The target was an N-acetyltransferase domain-containing protein from leotiomyceta, possibly a single domain of it, with this sequence: MDIRVLTSADLPLIQHANLENLPENYFLKYYLYHALSWPQLSYVAVDVSRPKKNPYEYPKIVGYVLAKMEEEPTDGVQHGHITSLSVMRTHRRLGIAEKLMRQSQLAMVETFQAKYVSLHVRVSNAAARHLYEDTLGFKNEKTESKYYADGEDAFCMRLDLDEIKAQVDKAIEDEADEHDDEGDAVGEVGRDPEADKKKKKIKVAVGRGLGVGALVEKDESKH

The starting design was a 64-residue minibinder: RRRWSEEERAELKEVAMSFFRRKARQGQAGEAIERVVEVLYGLMFSPEEVEEMLDMMEEYLASQ

The site was a mostly helical patch of the target, where L11, L28, L32 and L36 offered a hydrophobic surface. The binder's first helix laid L12, V15 and F19 along it, and its second helix added V39 and L43. Salt bridges joined the binder's R2, E11 and R22 to the target's E24, K29 and E71, respectively. However plausible they look, all the structures and binding effects here were computed, not measured.

The first step, E to S at binder position 38, made no real difference to the prediction. This residue in the second helix only grazed the target's S8, as glutamate or as serine, so there was apparently little to gain or lose. The binder shifted on the target, and the starting design remained the incumbent, the best so far and the base for the next mutation.

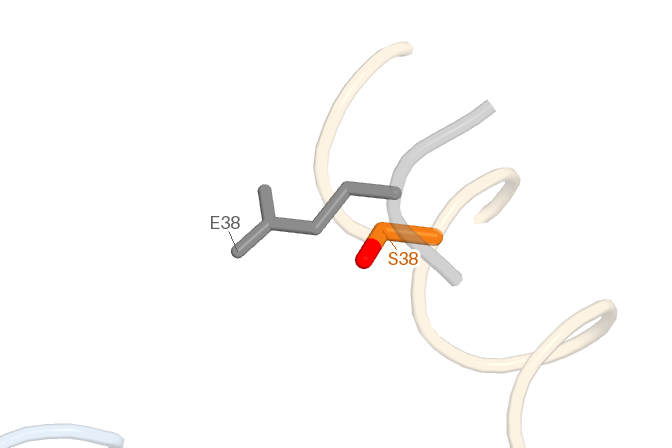
The mutation E to S at position 38, with the old side chain gray and the new one orange; target residues are blue in close-ups, though none is near enough to appear here. These views use one predicted model apiece and draw its polar contacts as dashes; the discussion ignores those that don't recur across predictions.

Changing V to I at position 39 was predicted to diminish binding. The valine, in the second helix, had rested against the target's S8 and L36, while the variant could not be placed with confidence. Isoleucine is only one carbon larger, which suggested that room here was limited. The valine stayed.

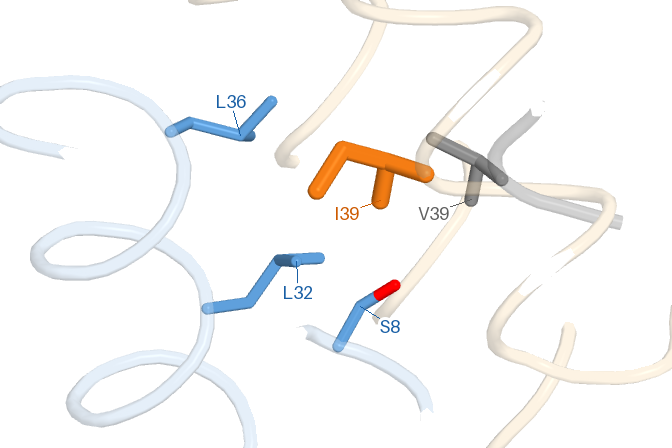
V to I at position 39, with the target's S8, L32 and L36.

Next, R to K at position 2 came out about level with the incumbent and was not kept. In the binder's opening loop, arginine had leaned on the target's P12 and paired with its E24. Lysine retained the P12 contact but lost the salt bridge as the pose shifted, so that charge pair seemed dispensable.

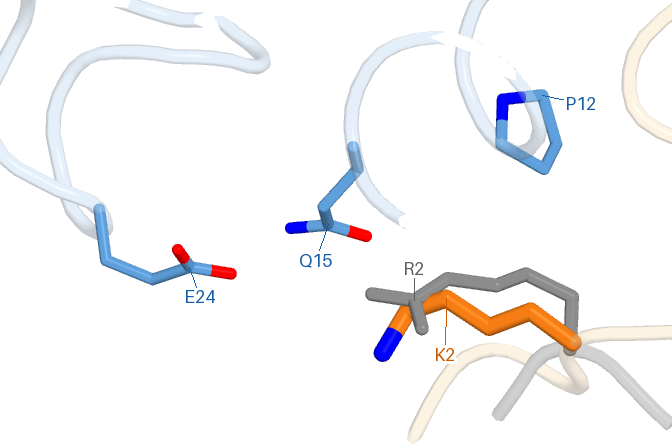
R to K at position 2, beside the target's P12, Q15 and E24.

The calculation disfavored R to D at position 35. The arginine had reached from the second helix to P39 in a target loop, and with aspartate no reliable pose emerged. A short acidic side chain may have been unable to replace the packing that arginine's long stem provided, though the reversed charge could also have mattered.

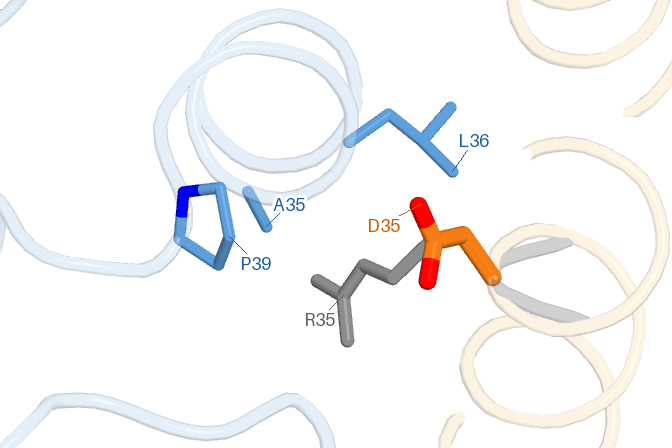
R to D at position 35, laid onto the earlier pose near the target's A35, L36 and P39.

A combined step made R to Q at position 1, F to L at position 19 and V to I at position 36, and its predicted effect was negative. The binder's R1 and V36 had only brushed the target's Y58 and L36, respectively, whereas F19 had sat against the target's L36 and S37. The variant had no dependable pose. Losing the phenylalanine was the natural suspect, but this step alone could not separate the three mutations.

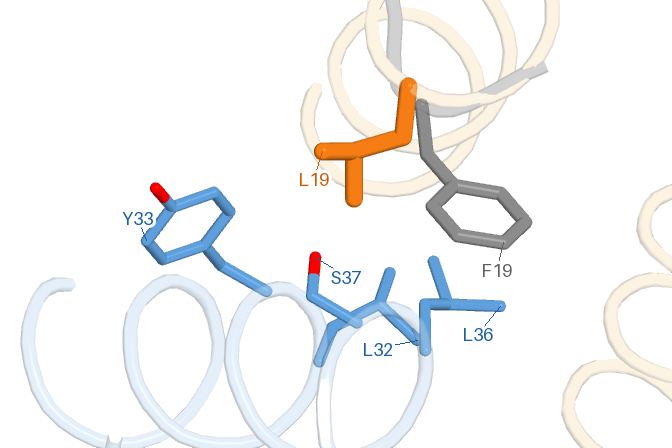
F to L at position 19, overlaid on the earlier pose with the target's L32, Y33, L36 and S37.

With V to P at position 39, predicted binding was essentially unchanged. Proline kept the contact with the target's L36 and gave up the one with S8. Elsewhere, the binder's R3, L12 and V36 picked up packing against the target's P12, K29 and L36, respectively. Proline often strains a helix, but its compact size and these new contacts may have offset the cost. The starting design remained the incumbent.

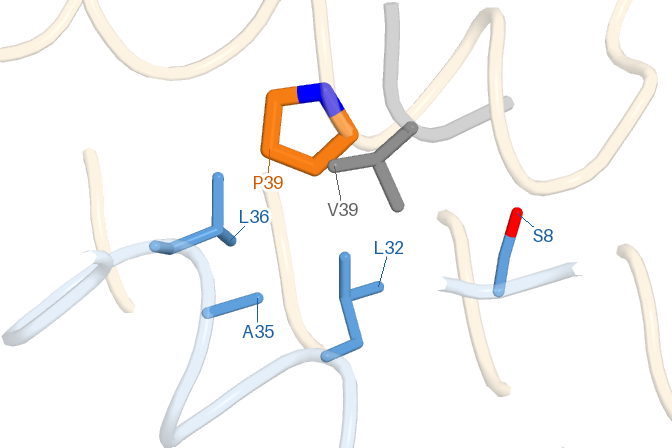
V to P at position 39, among the target's S8, L32, A35 and L36.

Tried alone, F to L at position 19 came out behind in the prediction. Without the aromatic ring that had covered the target's L36 and S37, the model could not settle on a placement. Leucine is also hydrophobic, so the ring's reach and broad face probably mattered. This mutation could have been enough to explain the earlier triple's decline.

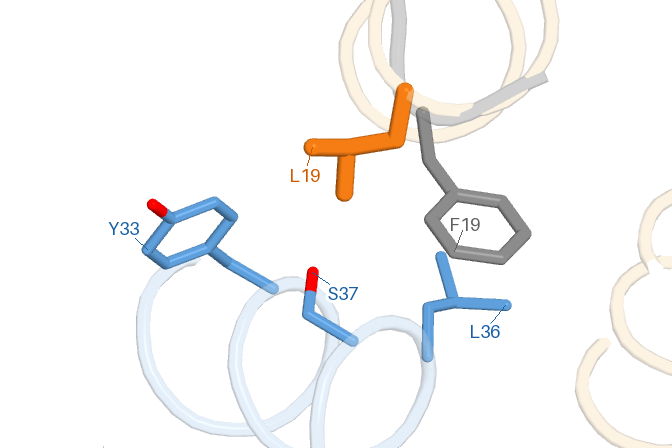
F to L at position 19, set on the earlier pose beside the target's Y33, L36 and S37.

V to L at position 15 made the design less likely to bind, by the model. The valine, in the first helix, had nestled among the target's K29, L32 and Y33, and the leucine variant gave no trustworthy pose. Although leucine generally suits helices better, its extra length may have crowded a space that valine already filled.

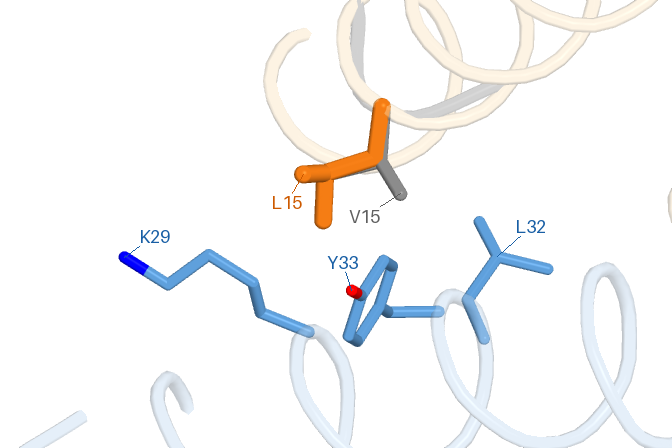
V to L at position 15, superimposed on the earlier pose with the target's K29, L32 and Y33.

Together, R to K at position 1, R to M at position 22 and R to Y at position 35 were disfavored by the calculation. The binder's R1 had hardly engaged the target, but R22 had formed a hydrogen bond to the target's S37 and a salt bridge with its E71, and R35 had lain against the target's P39. Methionine's side chain can replace neither polar interaction. Still, with three changes and an uncertain pose, the blame could not be assigned.

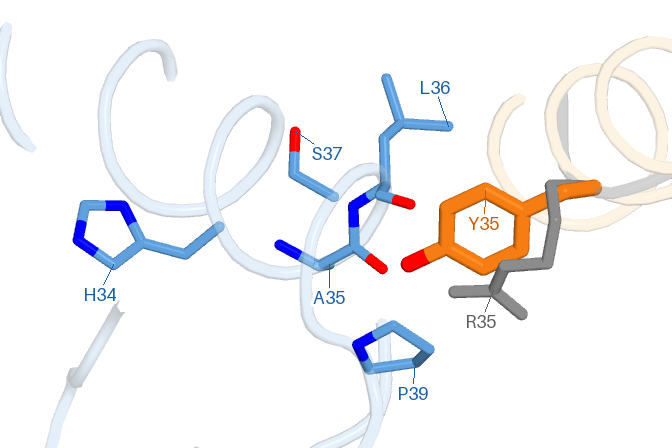
R to Y at position 35, laid onto the earlier pose near the target's H34, A35, L36, S37 and P39.

V to N at position 39 was predicted to boost binding greatly. Asparagine preserved valine's packing against the target's S8 and L36 and also reached L32, while its own backbone formed a hydrogen bond to S8. A compact polar residue plausibly suited this border between a serine and a leucine patch, letting the helix seat more favorably. This design became the incumbent.

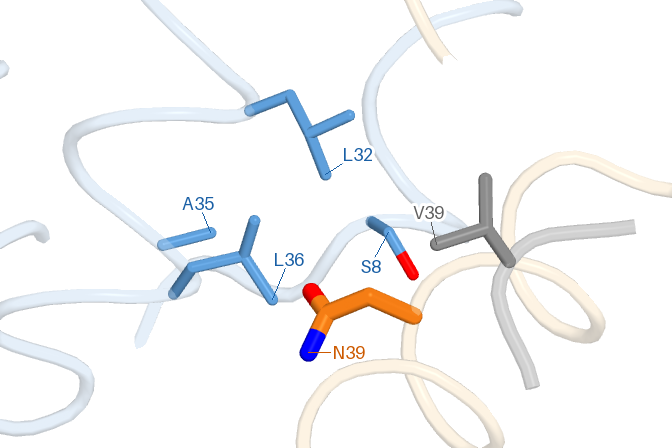
V to N at position 39, with the target's S8, L32, A35 and L36.

On that background, L to E at position 43 had a strongly negative predicted effect. The leucine, one helical turn beyond the binder's N39, had fitted against the target's S8, L11 and L32. The glutamate variant lacked a credible pose and was dropped. Burying a charge against two leucines strips away its water without offering a partner, which probably explained the loss.

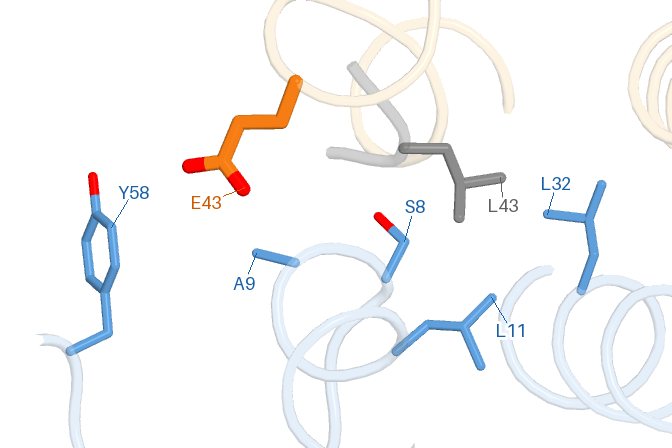
L to E at position 43, overlaid on the earlier pose with the target's S8, A9, L11, L32 and Y58.

G to Q at position 42 came out ahead in the prediction. Glycine, having no side chain, had scarcely met the target's S8 and A9. Glutamine packed against both and hydrogen-bonded to the backbone of S8, apparently using vacant space beside the second helix. The binder's R22 also gained a hydrogen bond to the target's Y33, while N39 lost its contact with the target's L32. The new incumbent carried both N39 and Q42.

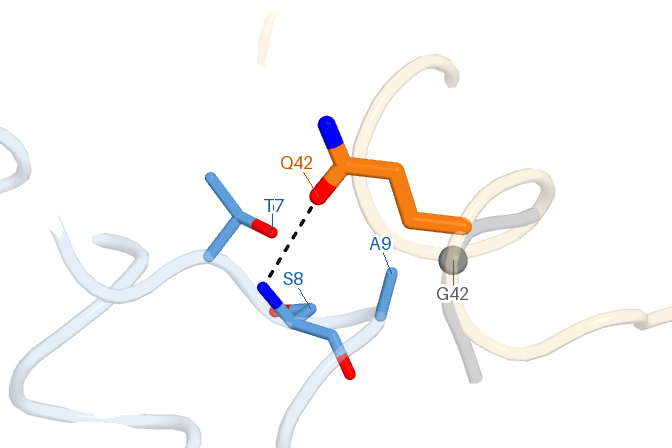
G to Q at position 42, next to the target's T7, S8 and A9.

The following step, Q to E at position 42, was predicted to diminish binding. The local contacts did not explain why, since glutamate made the same ones with the target's S8 and A9. Farther away, the binder's R2 lost its packing on the target's P12, and R22 lost its bond to the target's Y33. The added charge may have been less welcome than a neutral amide, and glutamine stayed.

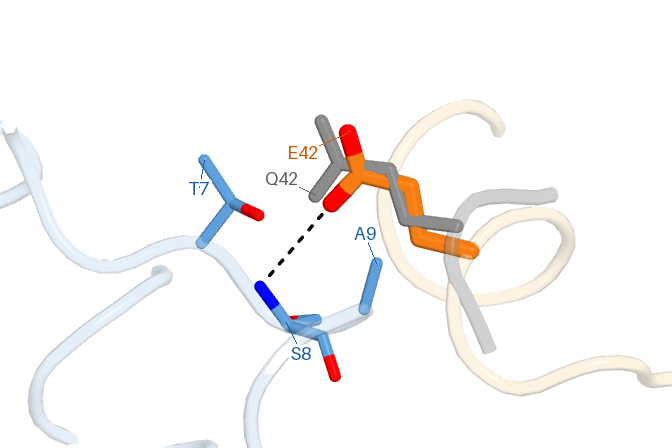
Q to E at position 42, with the target's T7, S8 and A9.

R to V at position 1, R to H at position 2 and K to R at position 23, made together, were favored by the calculation. The binder's loop actually lost contacts. R1 had by then been resting on the target's Y58, which valine only skimmed. R2 had touched the target's P12 and Y58 and bonded to the backbone of its A9, whereas histidine kept only P12.

In the first helix, K23 had made no lasting contact, but R23 hydrogen-bonded to the backbone of the target's S37, while the neighboring R22 lost its bond to the target's Y33. The new backbone bond was an appealing explanation, though no variant isolated it. All three mutations entered the incumbent.

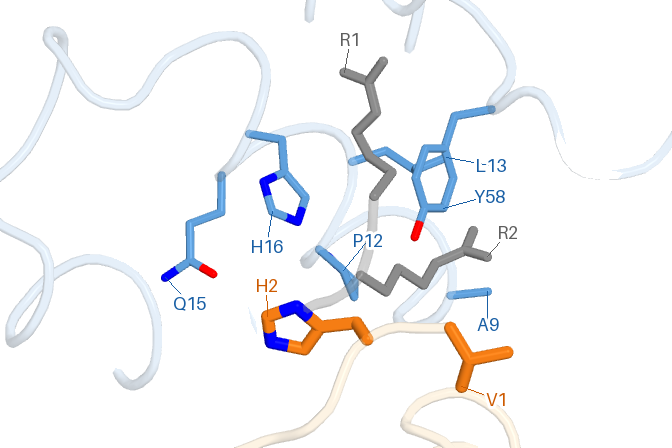
R to H at position 2 and R to V at position 1, with the target's A9, P12, L13, Q15, H16 and Y58.

With N to F at position 39, the design was far less likely to bind, by the model. Asparagine had been hydrogen-bonding to the target's S8 and packing against S8 and L36, and the phenylalanine variant could not be reliably positioned. Its ring removed a polar group and added considerable bulk. Together with the isoleucine and proline results, this pointed to a tight space suited to compact residues.

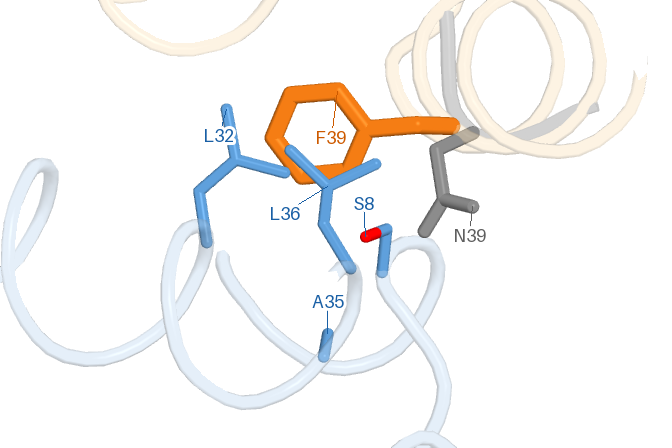
N to F at position 39, set on the earlier pose among the target's S8, L32, A35 and L36.

Another step combined H to R at position 2, V to I at position 36 and Q to A at position 42, and it came out behind in the prediction. Arginine only brushed the target's P12 and Q15, where histidine had packed on P12. Isoleucine made fuller contact with the target's L36 than valine had. Alanine still touched the target's S8 but lost glutamine's hydrogen bond and A9 contact. The pose shifted, and the binder's N39 traded packing on the target's S8 for L32. A looser hold around S8 was a possible cause, but the mutations were not tested separately, and none was kept.

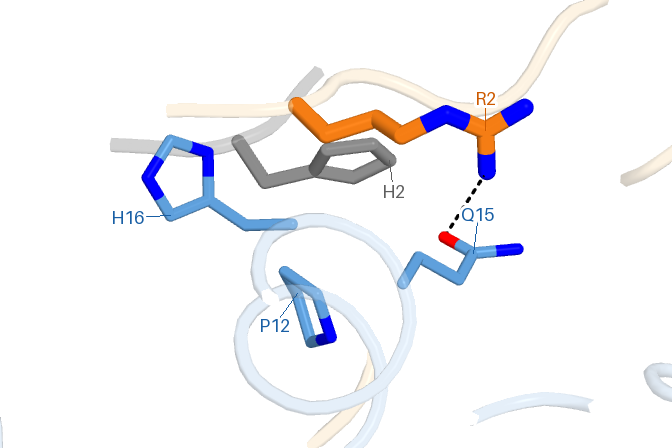
H to R at position 2, near the target's P12, Q15 and H16.

The best design overall therefore carried V1, H2, R23, N39 and Q42. It came out far ahead of the start in the prediction, with a confidently modelled interface and this sequence: VHRWSEEERAELKEVAMSFFRRRARQGQAGEAIERVVENLYQLMFSPEEVEEMLDMMEEYLASQ

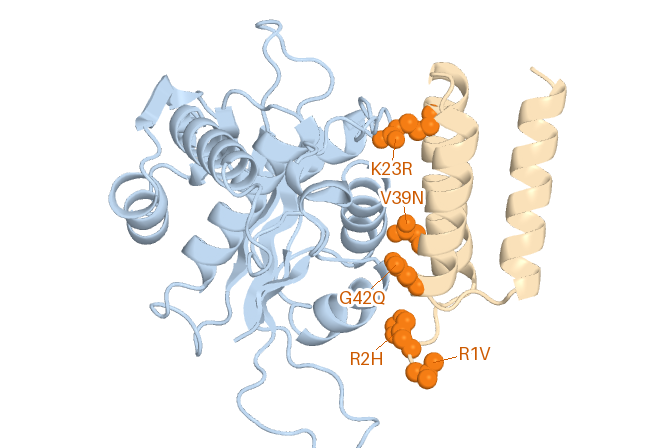
The final complex, with the target pale blue, the binder pale orange and the side chains that differ from the start as orange spheres.

For this target, the predictions favored a closely fitted hydrophobic center. The binder's W4 and L12 covered the target's L28, its V15 and L43 met the target's L32, and its F19 lay over the target's L36. The preferred side chains were a small branched one at position 15, an aromatic one at 19 and a nonpolar one at 43.

Around that center, the calculation favored neutral amides facing the target's S8, with asparagine at binder position 39 giving the largest predicted gain and glutamine at 42 adding to it. The binder's R23 and R35 reached the backbone of the target's S37 and L36, respectively, and its E11 paired with the target's K29. The changes to avoid, by the model, were extra bulk at binder positions 15 and 39, loss of the ring at 19, and acidic side chains at 35, 42 and especially 43.